The target is an HNH endonuclease, or possibly one domain of it: MKKEDRLKIYRKYDGHCAYCGKSIEYKDMQVDHLVPKNRGCYSRWSDKEGKFVVSHGDDSMENYMPSCRSCNLRKRDMSLEQFRSEITRQAKGLLNGKASFQVKMSLAYGLIEEHFDRQIEFYFEKFK

The starting binder is a nanobody of 119 residues: QVQLQESGGGLVQSGGSLRLSCAASRNIYSIPRRGWYRQAPGNQRELVASITAAERTNYVDSVKGRFTISRDIAENTVYLQMNSLNPEDTAVYYCKGETVYYGIRYSYWGKGTQVTVSS

Here is the predicted structure of the unmutated complex.
């Protein structure tokens, strides 16, 4: 990837991770495919070719997303909607079974609240 | 704790130039958004210039055309090039940095560097 294109991706959301919105350093930025190229692709019927073809994400700037390492590692193979659901699933996992003391006390004293009915909204979806 | 380190201040004659630098420590947080503020004795601290990660800049009117804020992404350093200095620019110059960490916005300040412009 050209350095100029990498800088363009970095500036796309003002140096924030496209997903969680945290500030990232340029050197630490991961470039993610919003629609995956190799995994999370799907077969679709092509009228032009008269057969099923595999639909992939492309290498356009529109499909390139700046990401922090954590979001990139977690999403890597997922569609956007799978990733959205995974975040909620992970959060619910904090409350299943034997919650840690930190989670228990934070809930007990109202320092955190669960809001699992919220739709996850990624930073890029809110970015103007 | 994250530290912003200013350098490049000093004494300069009127009409001269200085270049201030603001480096971020390699510690916990990325701080791509930065600004320069200044405070002269008896005055409130005022914004001089700011720069975003996307390199969008903003300047107070009194320094437009004379000062230039820029960023070196490779060195994680923000600069303030100050040209055509006059005695009214005498102040302590502070670097402010802003970061977002999991939905929370944090601000950090450097210790400041003295700029003195003699007549």
């Amino acid at each position: 990837m050209k350095k100029e294109d990498r800088l363009k991706i970095y500036r796309k959301y003002d140096g924030h991770c496209a997903y969680c919105g945290k500030s990232i350093e340029y050197k630490d930025m991961q470039v993610d495919h919003l629609v995956p190229k190799n995994r999370g692709c799907y077969s679709r019927w092509s009228d032009k070719e008269g057969k099923f073809v595999v639909s992939h994400g492309d290498d356009s700037m529109e499909n390139y997303m700046p990401s922090c390492r954590s979001c990139n590692l977690r999403k890597r193979d997922m569609s956007l909607e799978q990733f959205r659901s995974e975040i909620t699933r992970q959060a619910k996992g904090l409350l299943n079974g034997k919650a840690s003391f930190q989670v228990k006390m934070s809930l007990a004293y109202g320092l955190i609240e669960e809001h699992f009915d919220r739709q996850i909204e990624f930073y890029f979806e809110k970015f103007k | 704790q994250v530290q912003l380190q200013e350098s490049g201040g000093g004494l300069v004659q009127s009409g001269g130039s200085l270049r201030l630098s603001c480096a971020a420590s390699r510690n916990i947080y990325s701080i791509p958004r930065r600004g320069w503020y200044r405070q002269a004795p008896g005055n409130q601290r005022e914004l001089v210039a700011s720069i975003t990660a996307a390199e969008r800049t903003n300047y107070v009117d009194s320094v437009k055309g004379r000062f230039t804020i820029s960023r070196d992404i490779a060195e994680n350093t923000v600069y303030l090039q100050m040209n055509s200095l006059n005695p009214e620019d005498t102040a302590v110059y502070y670097c402010k940095g802003e970061t977002v960490y999991y939905g929370i916005r944090y601000s950090y300040w450097g210790k400041g560097t003295q700029v003195t412009v003699s007549s």

The site lies near the target's N-terminus, where a loop running from D14 to E25 is flanked by helices carrying L7, Y10 and R11 on one side and Y26, K27 and D28 on the other. Residues are numbered sequentially along each chain, without an antibody numbering scheme. All structures here are predicted, and every verdict on binding is computed from them rather than measured.

Each trial mutates the baseline, meaning the best design so far. At first that is the starting nanobody, which has no reliably modelled position on the target.

Trial 1 makes Y102->R in CDR3, and predicted affinity comes out behind the baseline. An aromatic ring gives way to a flexible positive side chain, but neither version docks convincingly, so contacts cannot explain the drop.

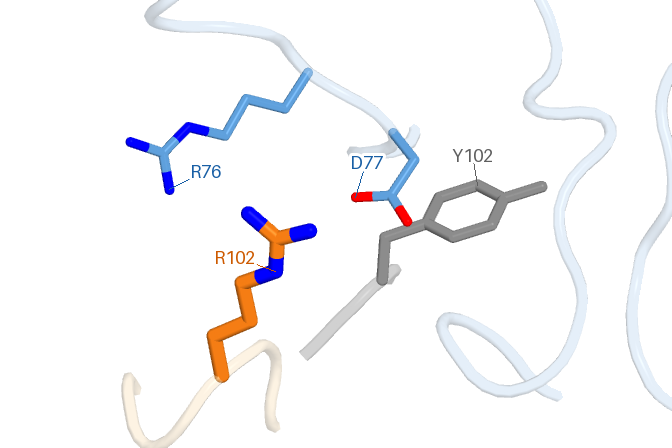
Y102->R near target R76 and D77, with the old binder laid onto the new pose; close-ups show the old side chain in gray, the new one in orange and target residues in blue. Dashes in these pictures mark polar contacts in a single prediction; the text goes by what most predictions agree on, which may be fewer bonds.

Trial 2 pairs A54->L with E55->M in CDR2, which seems to hurt modelled binding. The loop becomes greasier and loses a negative charge, and its placement remains uncertain.

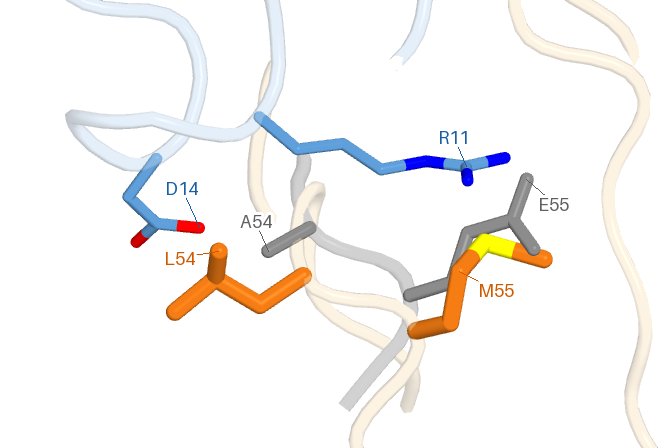
A54->L and E55->M with target R11 and D14.

In trial 3, S30->D in CDR1 moves predicted binding downward. A carboxylate replaces a small hydroxyl group, with no dependable pose to show what either one meets.

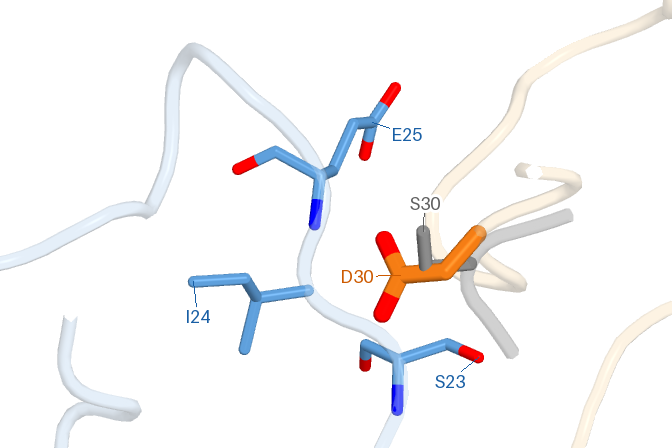
S30->D with target S23, I24 and E25.

Trial 4, Y102->D, is a computed regression from the baseline. Negative charge at this position does not settle the binder onto the target any more than positive charge does.

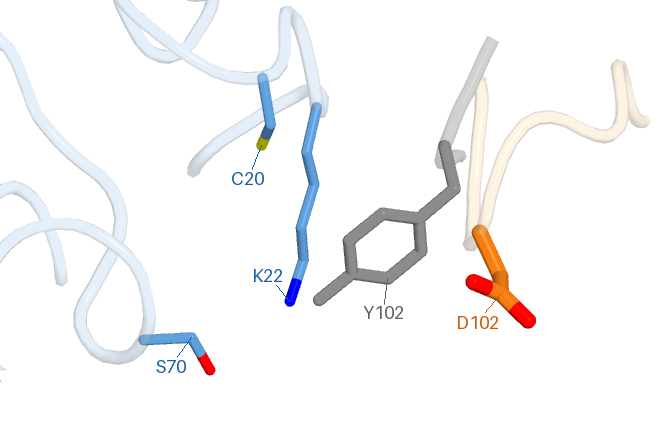
Y102->D with target C20, K22 and S70.

Trial 5 combines A53->L in CDR2 with T99->V in CDR3, and there is reason to expect weaker binding. Both mutations add hydrophobic character, but the docking is still too uncertain to interpret.

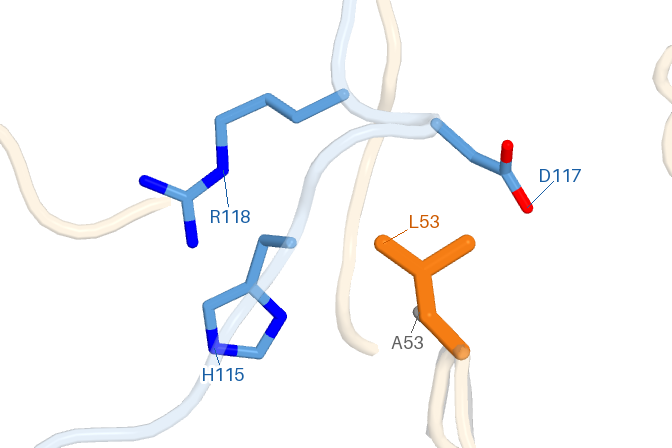
A53->L near target H115, D117 and R118, with the old binder laid onto the new pose.

With Y102->W in trial 6, predicted affinity falls short of the baseline. Tryptophan keeps the position aromatic and enlarges the ring system, yet no trustworthy interface emerges.

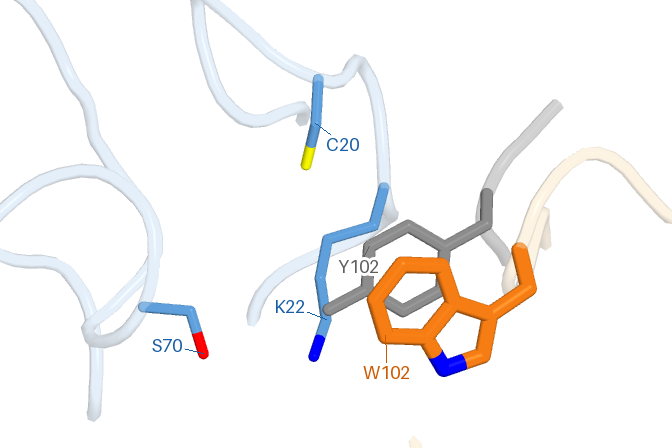
Y102->W with target C20, K22 and S70.

Trial 7 introduces A53->N and Y102->N, which together appear to harm modelled binding. The amides offer new hydrogen-bonding groups, but the pose is unresolved and the starting sequence remains the baseline.

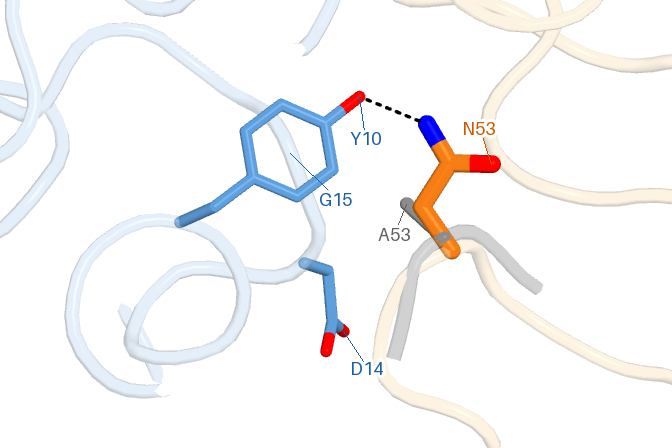
A53->N with target Y10, D14 and G15.

In trial 8, V100->N in CDR3 sends predicted binding upward. A credible pose now appears, in which the binder's N100 hydrogen-bonds to the backbone of target G21. Its own backbone bonds to both the backbone and the side chain of target S23.

An exposed loop presents polar backbone groups, which an amide can pair with and a valine side chain cannot. That plausibly helps the nanobody settle here. V100->N is carried forward.

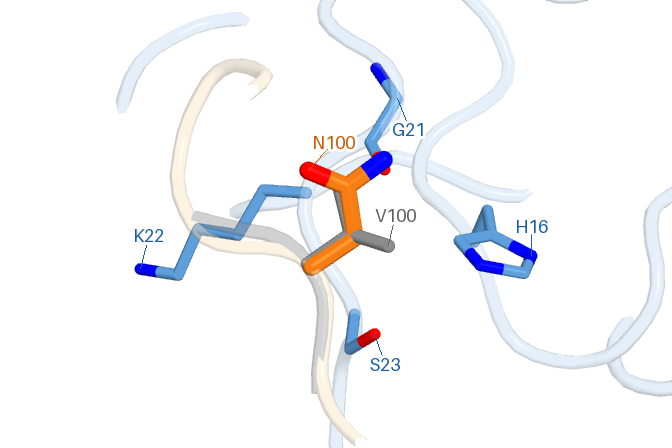
V100->N with target H16, G21, K22 and S23.

Trial 9, Y29->R in CDR1 with Y102->V, is a large computed step back, and the pose becomes unreliable. In the baseline, the binder's Y29 only grazes target E25, while its Y102 rests against target C20 and K22. A flat ring can cover a cysteine and the hydrocarbon stem of a lysine better than a short valine can. Losing that cover may matter, though the two mutations cannot be separated here.

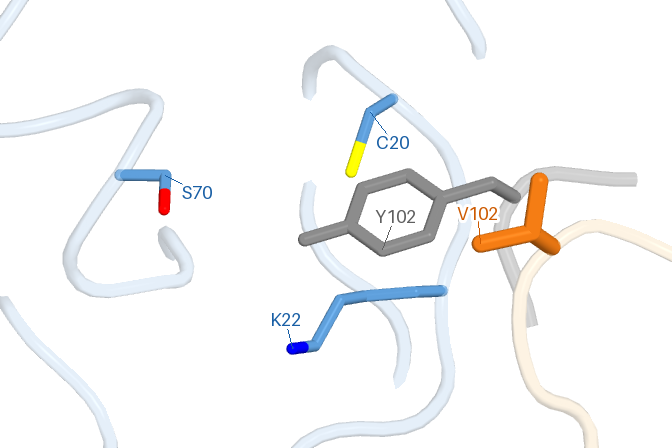
Y102->V with target C20, K22 and S70.

Trial 10 makes T99->V and N100->L, and binding is expected to be much weaker. The binder's T99 has only a glancing contact with target S23, whereas its N100 is hydrogen-bonded to G21 and S23. With both side chains nonpolar, the defined pose disappears. Leucine resembles asparagine in size but lacks the amide, which suggests that bulk alone is insufficient, although T99->V may share the blame.

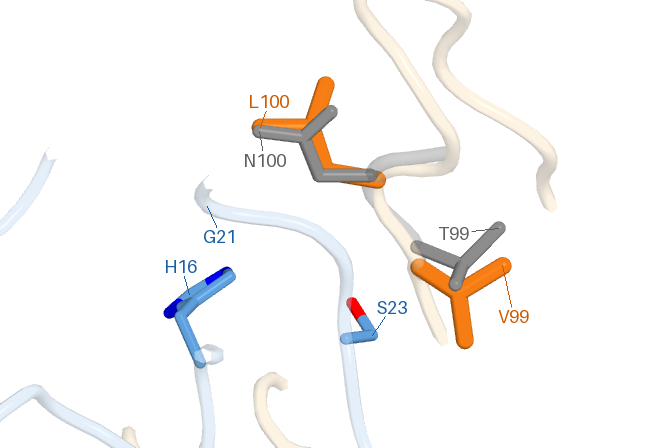
N100->L and T99->V with target H16, G21 and S23.

Trial 11 joins A54->Y to Y102->V, and predicted affinity comes out far behind, again without a dependable pose. In the baseline, the binder's A54 nestles against target R11 and D14, and its backbone hydrogen-bonds to D14. Tyrosine may be too large for that spot, but the loss of the ring at binder position 102 could also account for the result.

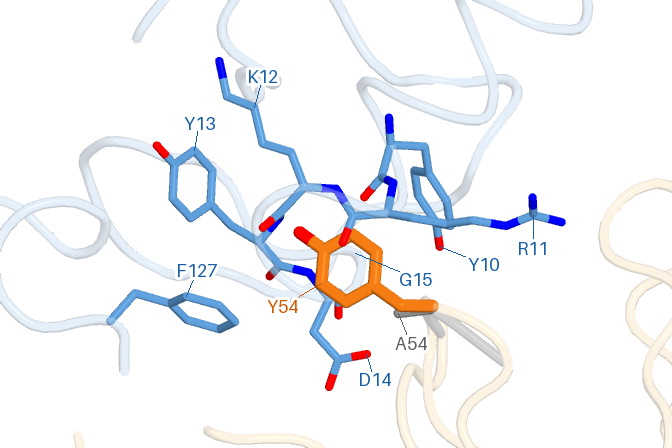
A54->Y with target Y10 through G15 and F127, with the variant laid onto the earlier design's pose.

Trial 12 brings I28->K in CDR1 and Y101->W in CDR3, which seem to help modelled binding. Neither position touches the target consistently, before or after. The new contact is elsewhere, as the binder's framework residue I73 comes to lie against target R11. An indirect effect on loop shape or docking angle is possible, but the contacts do not show how it would arise or which mutation is responsible. Both enter the baseline.

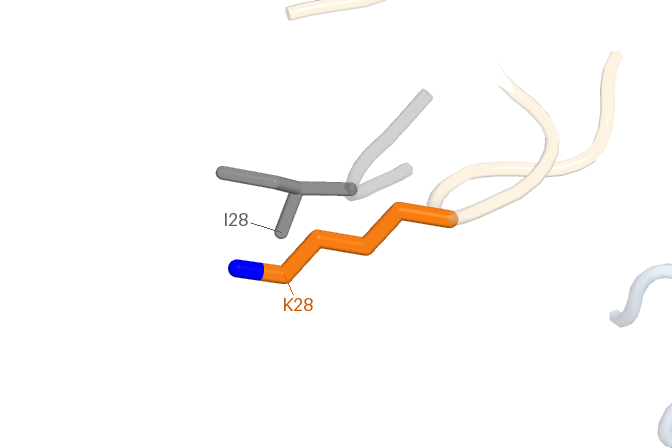
I28->K, with no target residue close enough to be drawn.

In trial 13, S30->G moves predicted binding sharply upward. The binder's serine sits against target S23, I24 and E25 and hydrogen-bonds to the I24 backbone. Glycine gives these contacts up and bonds to target S23 through its backbone instead.

The neighbouring residues gain: binder R26 now packs against target E25 and forms a salt bridge with it, and the backbone of binder N27 hydrogen-bonds to the same glutamate. Meanwhile, binder T99 loses a hydrogen bond to target S23, and N100 loses its bond to target G21. Removing the side chain probably lets CDR1 reseat itself around E25, so a residue that makes contacts can still stand in the way of better ones. S30->G is kept.

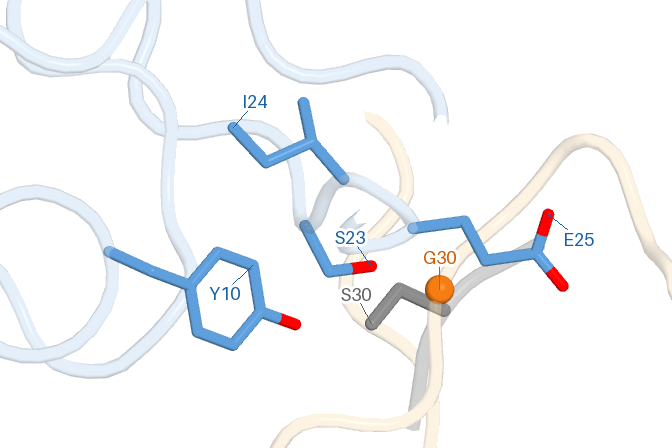
S30->G with target Y10, S23, I24 and E25.

Trial 14, G30->K, is a large predicted regression. Lysine lies against target S23, I24 and E25, much as serine does, and the hydrogen bonds from binder T99 and N100 return. However, binder R26 loses its packing on target E25 and its salt bridges to E25 and D28. This near reversal of the previous trial suggests that a side chain at position 30 keeps R26 from its acidic partners, even when that side chain is itself positive.

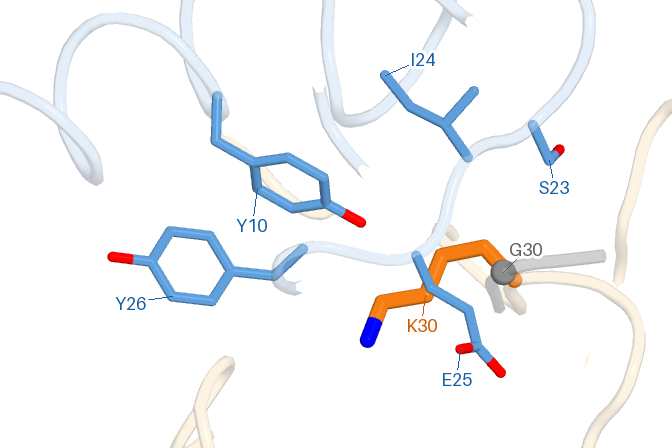
G30->K with target Y10, S23, I24, E25 and Y26.

Trial 15 makes N100->G, with reason to expect weaker binding. Glycine preserves the backbone hydrogen bonds to target S23 but gives up asparagine's packing against target H16.

Other contacts shift too. Binder Y29 and W101 replace Y102 against target K22, and T99 regains its bond to target S23, while N27 and G30 lose hydrogen bonds to target E25 and S23, respectively. The side chain at position 100 may therefore help hold both binder loops in place.

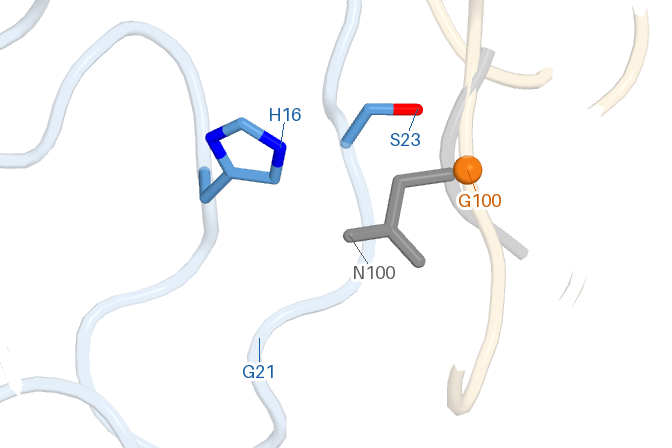
N100->G with target H16, G21 and S23.

With N100->R in trial 16, predicted affinity trails the baseline. Arginine keeps the contacts with target H16 and S23, and also packs against G21 and hydrogen-bonds to its backbone. Binder T99 bonds to target S23 as well. These contacts do not explain the decline, though immobilizing a long, charged side chain near target K22 might cost more than it returns.

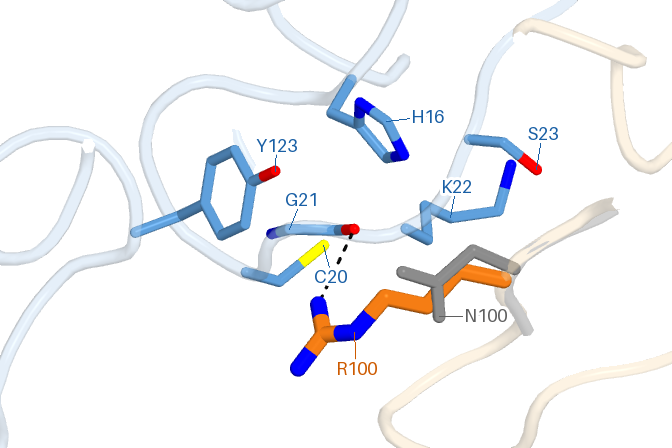
N100->R with target H16, C20 through S23, and Y123.

Trial 17 combines Y29->R with A54->P, and the pair appears to hurt modelled binding. At binder position 29, a backbone hydrogen bond to target S23 gives way to one with the I24 backbone. Proline at binder position 54 leans on target R11 but, having no backbone NH, cannot donate alanine's hydrogen bond to target D14.

The binder also loses the bonds from T52 to target D14 and from G30 to target S23, along with the salt bridge from E55 to target R11. New contacts from binder P32, T99 and N100 to target G15, S23 and G21 apparently do not compensate. Disruption of CDR2 is a plausible cause, but neither mutation is tested alone.

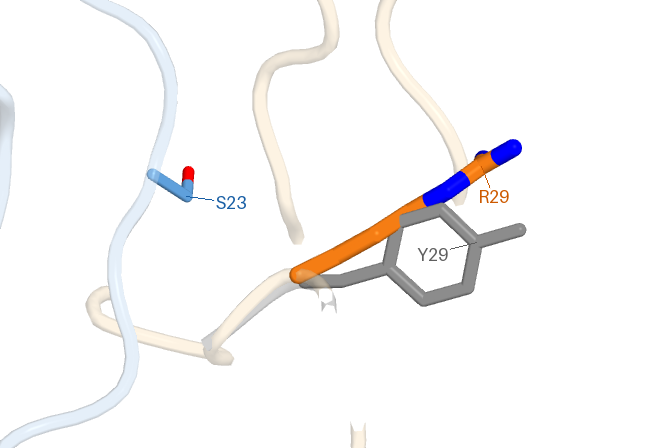
Y29->R with target S23.

The best design overall comes from trial 13 and carries I28->K, S30->G, V100->N and Y101->W. It has a confidently modelled interface and is predicted to bind far better than the starting nanobody.

Its sequence is: QVQLQESGGGLVQSGGSLRLSCAASRNKYGIPRRGWYRQAPGNQRELVASITAAERTNYVDSVKGRFTISRDIAENTVYLQMNSLNPEDTAVYYCKGETNWYGIRYSYWGKGTQVTVSS

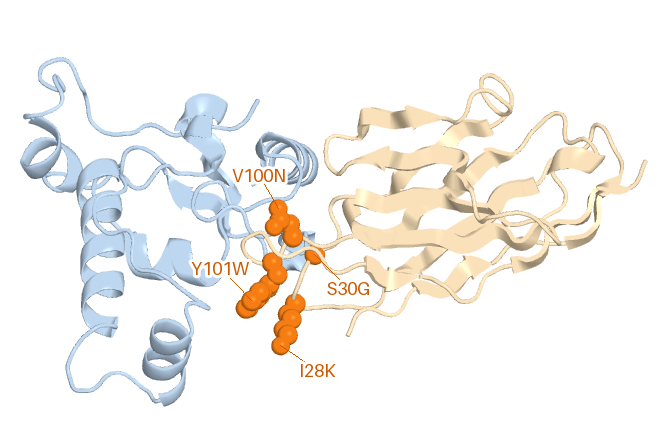
The whole final complex, with the target in pale blue, the binder in pale orange and the side chains that differ from the start as orange spheres.

For this target, the predictions favor a binder that follows the exposed loop with backbone hydrogen bonds and matches the charges at either end. Binder positions 29, 30 and 100 bond to target S23 through their backbones. Glycine is preferred at 30, apparently allowing binder R26 to pair with target E25 and D28, while binder N27 and N76 also hydrogen-bond to E25. At 100, a compact, polar asparagine beside target H16 fares best among the residues tried.

At the other end, the modelled CDR2 surrounds target D14 with the hydroxyl of T52, the backbones of A53 and A54, and the positive charge of R56, while binder E55 pairs with target R11. Nonpolar contact comes from binder I73 against target L7, Y10, R11 and Y26, from P32 against target H16 and S23, and from the ring of Y102 against target C20 and K22. Many of these binder positions are never varied, so their residues suit the model without being shown to be optimal.

The predictions argue against a side chain at binder position 30, glycine or arginine at 100, and replacing Y102. More tentatively, since these changes come only in pairs, they also discourage leucine at 100, arginine at 29, and bulky residues or proline at 54.